The target was the toxin-antitoxin biofilm protein TabA from Sporomusaceae.

Target sequence: MIVGHISNIEKEAPAFHPAIVMGLKFLANADFGALSPGRYTIDGDDMYVNIDHYQTEPKEIRRPEAHQKYIDIQYLIAGEEIIGVSLLASKYPVMEDKLATSDVIFYQSVDDEADVIMTQGMYAVLFPWDVHRPCCNRLASRPVRKAVVKIRTGLLTE

Starting binder sequence: QSLIIYIPDSEFEERKAEHEAELEEAKKNFEASMAAAGGSSDAEREAIIKKYKSDVAELNMIFNIFLLKRELNQ

In silico complex, binder last:
Amino acid sequence: MIVGHISNIEKEAPAFHPAIVMGLKFLANADFGALSPGRYTIDGDDMYVNIDHYQTEPKEIRRPEAHQKYIDIQYLIAGEEIIGVSLLASKYPVMEDKLATSDVIFYQSVDDEADVIMTQGMYAVLFPWDVHRPCCNRLASRPVRKAVVKIRTGLLTE
Amino acid sequence: QSLIIYIPDSEFEERKAEHEAELEEAKKNFEASMAAAGGSSDAEREAIIKKYKSDVAELNMIFNIFLLKRELNQ
């Protein structure tokens, strides 16, 4: 997992893989105030962004999840949330496996979950081994605008 | 496939000119829509403005992706 603020991307870019830098620089330059919710292509099926608007929920009803085909860059356009993250790769109890159809797996429980407070302009890079519980209330249910850049894992190995 | 490609100056200038032409066309379409909406409700005129802003944002997004691919190659 990588956590940062978009304002620091020019200083941090030399330390990141070029595909991650591309996703982060796209987020830094996008006019989210004028873009509608939906999916936008960055580079074919290899990289795209989902722009969404939702209310946060109690952590207790949010499911821990992971992806295998794509990594996430979750970027807070507006609002606040907690993302619970379990960084140690492990065989957690599976609740629902949709990897083949939707590139998502849901877990019943996780160990050593850390709460990451996400505010406007923060991003989280979540690799296939980063089991994460997104969209959680910080204090109360609040509206969030979030962009999620999806990067095909094959781009990181080439 | 690489996200980072070499783009020569002539290709850059051609794409920049196309982008500028696309922005001008969007502006002309907006002006025509506003003229045709003369006497319409405030909500109808606001929808035309919102569509124009969204269209411009998408055009700029596509061009910024092109600029990023060139920048990261250099």

All structures and effects on binding were computed rather than measured, with each outcome reflecting how a structure prediction model rated the interface.

The first design combined Ser54Asp and Ile65Asn, and predicted binding was greatly reduced. In the starting binder, both residues lay on the second helix, where Ser54 grazed the target's Ala34 and Ser36, and Ile65 packed against its Phe26 and Ile42. The variant could not be placed reliably. A polar amide probably suited that hydrophobic patch poorly, although the aspartate may also have contributed. The starting sequence remained the incumbent, the best design so far.

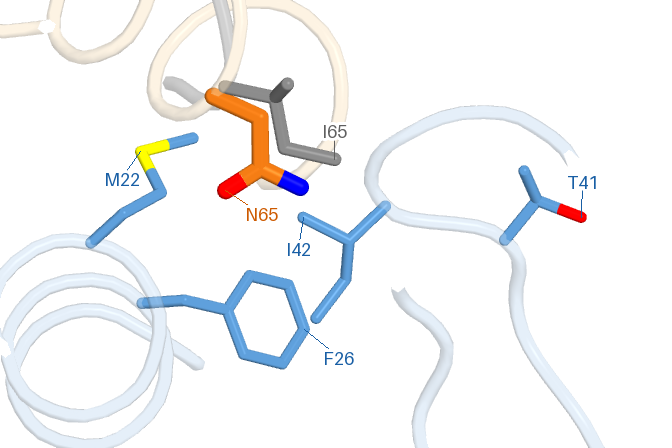
Ile65Asn overlaid on the earlier pose, with the old side chain gray, the new one orange, and target Met22, Phe26, Thr41 and Ile42 blue. In every panel, a dashed line is a polar contact in that particular model; the text counts only contacts that most of the models share.

Gln1Ser with Ile62Trp improved predicted binding. Neither original residue had made steady contact with the target. Now Trp62, on the second helix, lay against target Tyr40, while Ser1, in the binder's N-terminal loop, brushed target Leu155 and Glu158. Binder Ser54 also gained a hydrogen bond to the backbone of target Ala34. The added aromatic packing was a plausible cause, though neither mutation was tested alone. Both were carried forward.

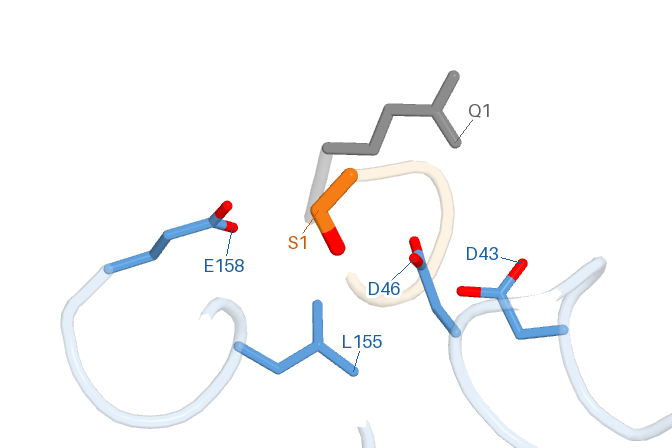
Gln1Ser, shown with target Asp43, Asp46, Leu155 and Glu158.

With Ser1Phe and Ser2Lys, predicted binding was essentially unchanged. Neither new loop residue held a contact, and the hydrogen bonds from binder Ser2 to target Asp43 and from binder Ser54 to target Ala34 disappeared. Those bonds therefore seemed dispensable. The incumbent was retained.

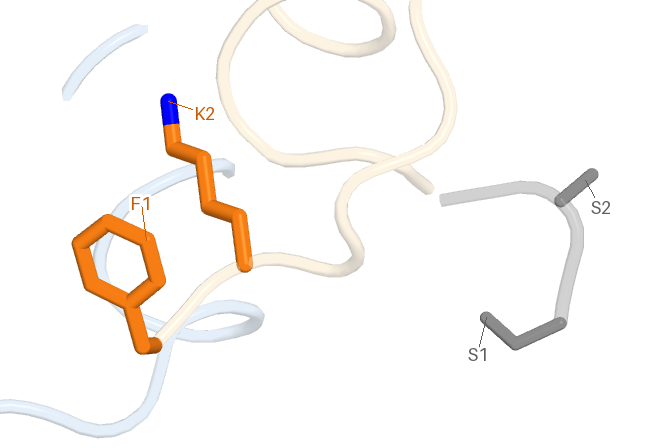
Ser1Phe and Ser2Lys, with the old binder superimposed on the new pose.

A design carrying Ile65Asp and Leu68Phe scored far below the incumbent. Binder Ile65 had covered target Phe26 and Ile42, and Leu68, one helical turn along, had covered target Met22, Lys25 and Phe26. No dependable arrangement emerged for the variant. Burying a carboxylate among nonpolar groups is usually costly, but that effect could not be separated from the added bulk at position 68.

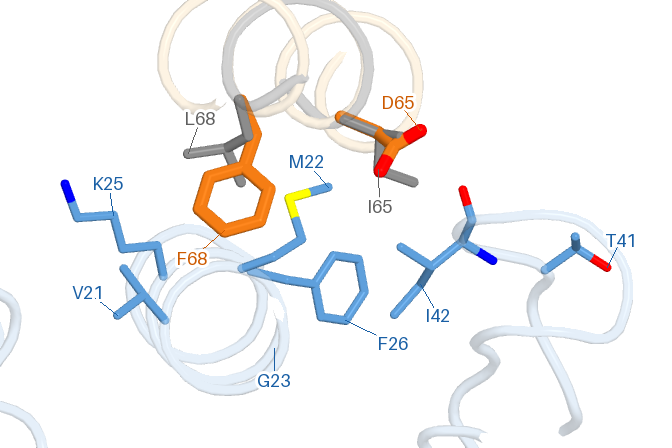
Ile65Asp and Leu68Phe on the earlier pose, with target Val21, Met22, Gly23, Lys25, Phe26, Thr41 and Ile42.

Leu68Trp on its own was strongly disfavored by the calculation. The leucine's fit against target Met22, Lys25 and Phe26 gave way to an uncertain binding mode. Since tryptophan is also hydrophobic, the result suggested that size and shape mattered here, and that a broad, rigid indole could not stand in for a compact branched chain.

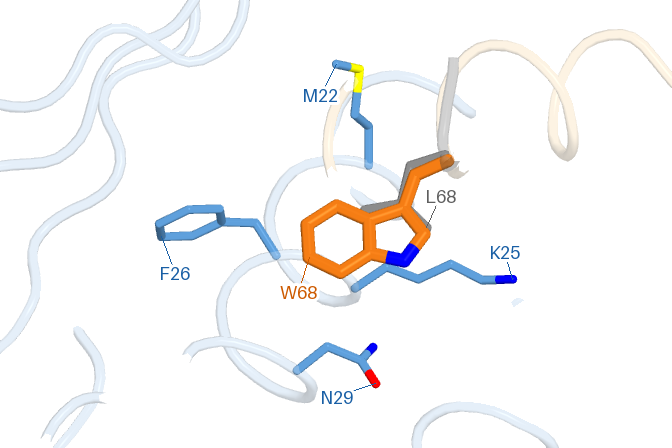
Leu68Trp beside target Met22, Lys25, Phe26 and Asn29.

The predicted effect of Lys69His, near the end of the second helix, was negative. The lysine had packed against target Asp43, formed a salt bridge with it, and hydrogen-bonded to the backbone of target Ile42. Histidine kept the backbone bond and touched target Met22 and Asp43, but made no salt bridge. Because histidine is mostly uncharged at neutral pH, the missing charge pair was the likeliest explanation.

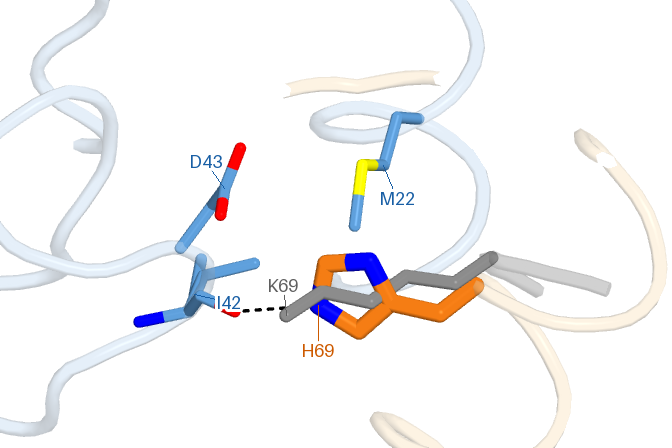
Lys69His with target Met22, Ile42 and Asp43.

Pairing Ser2Glu with Leu68Asp gave a design expected to be a much weaker binder. In the incumbent, Ser2 had hydrogen-bonded to target Asp43 and Leu68 had rested on the patch around target Met22; the variant's contacts were too uncertain to read. Aspartate probably sacrificed the nonpolar packing, and glutamate may have been repelled by target Asp43. Neither mutation was kept.

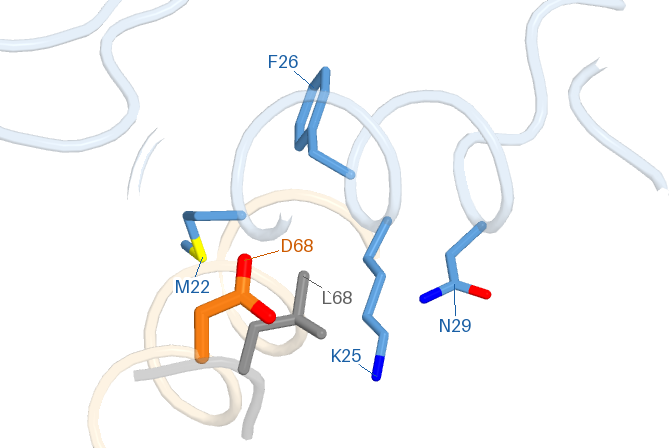
Leu68Asp on the earlier pose, near target Met22, Lys25, Phe26 and Asn29.

Met61Tyr sharply reduced predicted binding. From the second helix, the methionine had reached into a hydrophobic cluster formed by target Phe26, Leu35 and Tyr40. With tyrosine, the model found no convincing complex. Methionine can bend to follow an irregular surface, whereas a stiff ring tipped with a hydroxyl may have been unable to fit.

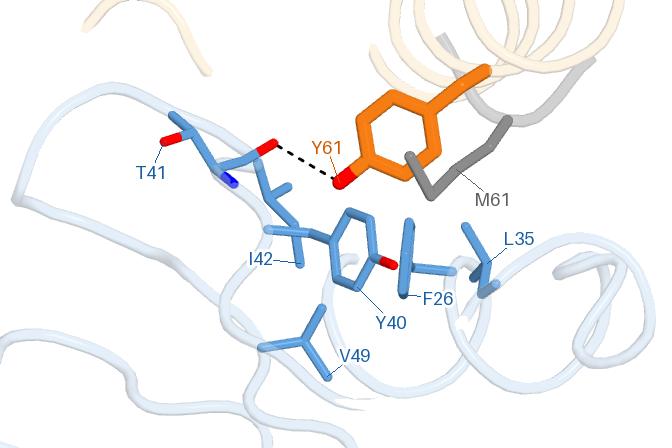
Met61Tyr among target Phe26, Leu35, Tyr40, Thr41, Ile42 and Val49.

Ala57Val and Glu58Met together had a large negative predicted effect. On the incumbent's second helix, Ala57 had sat against target Asp31, Ala34 and Leu35, and Glu58 against target Tyr40. The variant had no trustworthy placement. Valine may have crowded a spot with room for only a methyl group, but losing the glutamate could also have mattered.

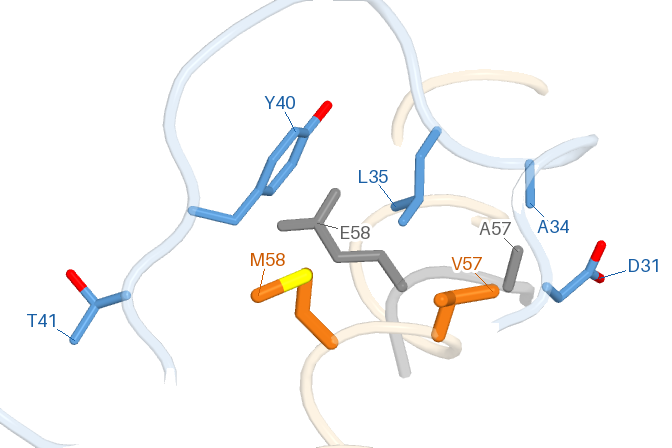
Ala57Val and Glu58Met with target Asp31, Ala34, Leu35, Tyr40 and Thr41.

The Met61Val design also scored far below the incumbent. Methionine's contacts with target Phe26, Leu35 and Tyr40 were replaced by a poorly defined interface. Valine was probably too short to span those residues, and its branching near the backbone is unfavorable in helices. Taken with the tyrosine result, this pointed to a need for both reach and flexibility.

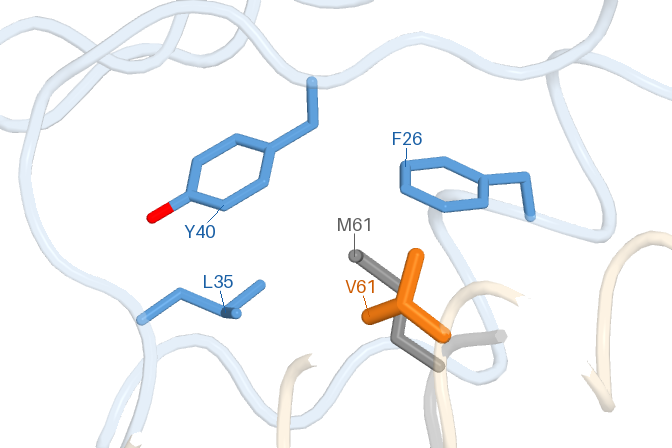
Met61Val facing target Phe26, Leu35 and Tyr40.

The calculation strongly disfavored Ser1Gly combined with Glu71Lys. Binder Ser1 had only skimmed target Leu155 and Glu158, whereas Glu71, on the second helix, had formed a salt bridge with target Lys25. The variant's position was unresolved. Reversing the charge could have set two lysines against each other, though a contribution from the glycine was not excluded.

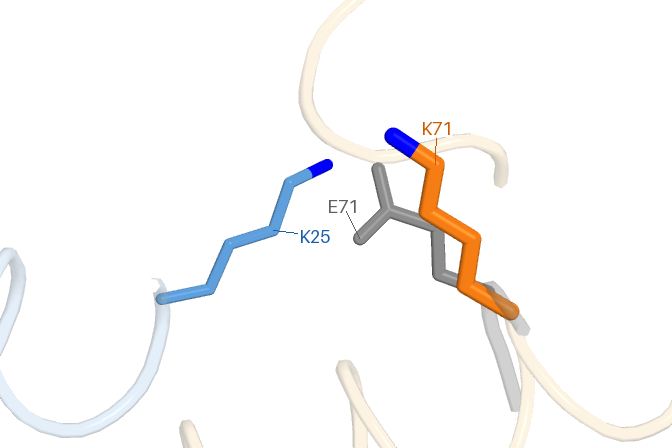
Glu71Lys overlaid on the earlier pose, with target Lys25.

Leu67Arg greatly improved predicted binding. The leucine, on the second helix, had no consistent target partner, and the arginine made only glancing contact with target Asn29. Meanwhile, binder Leu68 lost its packing against target Phe26, and binder Glu71 lost its salt bridge to target Lys25, so that bridge appeared not to be essential. These contacts did not explain the gain. The design became the incumbent, adding Arg67 to Ser1 and Trp62.

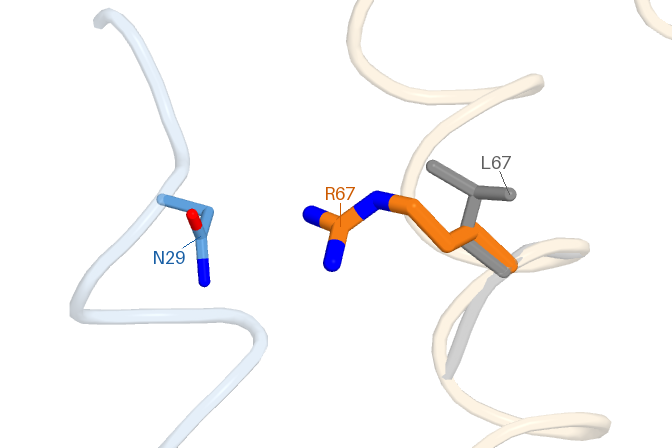
Leu67Arg next to target Asn29.

On this background, Lys69Met was expected to give a far weaker binder. The lysine had still engaged target Asp43 and the backbone of target Ile42, while the methionine variant yielded no reliable complex. Methionine has a similarly slender chain but neither a charge nor a side-chain hydrogen bond donor, which suggested that lysine's amino group was the important part.

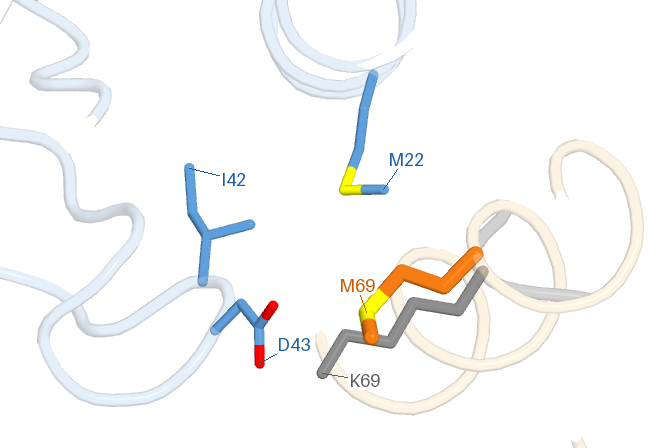
Lys69Met alongside target Met22, Ile42 and Asp43.

Predicted binding was also much reduced by Lys69Asn. No credible geometry replaced the lysine's bonds to target Ile42 and Asp43. Asparagine can donate hydrogen bonds, but it is short and neutral. All three replacements at this position were consistent with a preference for a positive charge on a long side chain, and Lys69 stayed.

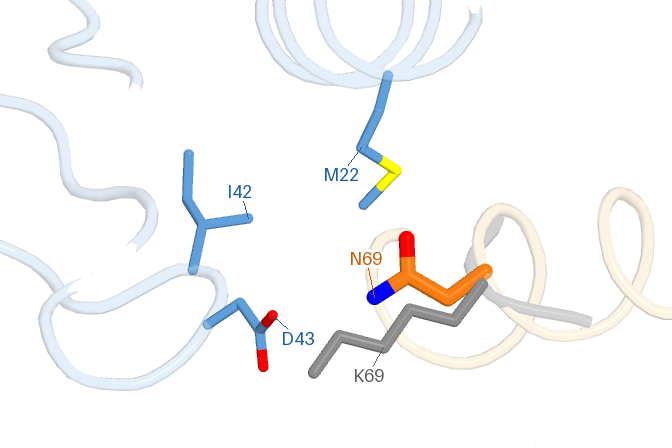
Lys69Asn on the earlier pose, with target Met22, Ile42 and Asp43.

Trp62Tyr scored about level with the incumbent. Where tryptophan had packed against target Tyr40, tyrosine touched target Tyr40 and Thr41 only lightly. The position apparently tolerated either aromatic residue, so close packing by the indole did not seem necessary on this background. Trp62 was retained.

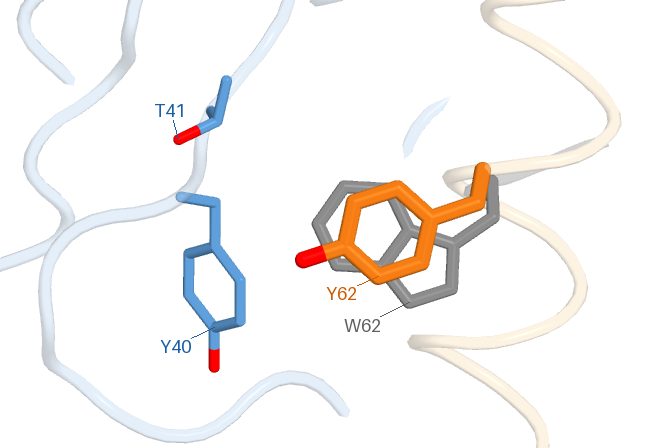
Trp62Tyr beside target Tyr40 and Thr41.

Ser1Asn and Ile4Tyr, both in the N-terminal loop, had a positive predicted effect. Binder Ile4 had leaned on target Pro18, whereas Tyr4 hydrogen-bonded to the backbone of target Leu155. Binder Asn1 kept only a faint contact with target Asp43. Elsewhere, binder Leu3 shifted its packing from target Asp43 to Leu155, binder Lys69 picked up target Met22, and binder Leu72 moved from target Met22 to Pro18. The new hydrogen bond may have anchored the loop, but the two mutations were not separated. Both were kept.

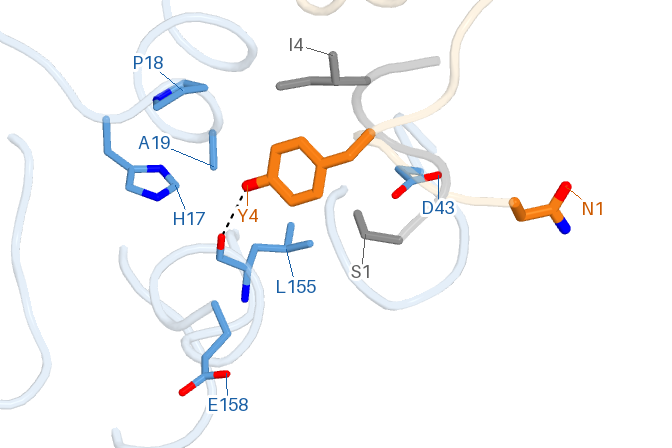
Ser1Asn and Ile4Tyr with target His17, Pro18, Ala19, Asp43, Leu155 and Glu158.

That design was the best overall, with a confidently modelled interface and predicted binding far above that of the start. It differed from the starting binder by Gln1Asn, Ile4Tyr, Ile62Trp and Leu67Arg.

Final binder sequence: NSLYIYIPDSEFEERKAEHEAELEEAKKNFEASMAAAGGSSDAEREAIIKKYKSDVAELNMWFNIFRLKRELNQ

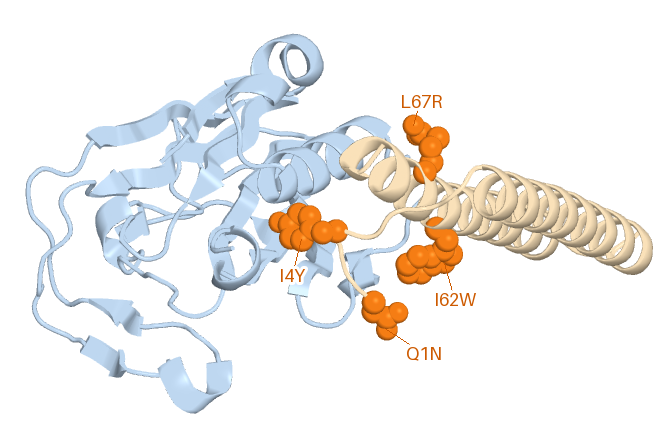
The final complex, with the target pale blue, the binder pale orange, and side chains that differ from the start as orange spheres.

Overall, the predictions favored a binder helix that laid well-fitted aliphatic side chains across the target's hydrophobic surface. Flexible Met61 met target Phe26, Leu35 and Tyr40, and Leu68 met target Met22 and Lys25. Paired mutations gave less direct support for nonpolar Ile65 against target Phe26 and Ile42, and for small Ala57 beside Glu58. The clearest polar preference was for binder Lys69, which reached both target Asp43 and the backbone of target Ile42.

Around this core, the calculation favored arginine at binder position 67, accepted tryptophan or tyrosine at 62, and preferred a loop carrying Asn1 and a hydrogen-bonding Tyr4. It disfavored tyrosine or valine at 61, tryptophan at 68, and neutral replacements at 69. With less certainty, because each came with a second mutation, it also argued against polar residues at 65, aspartate or phenylalanine at 68, extra bulk at 57, and a positive charge at 71 facing target Lys25.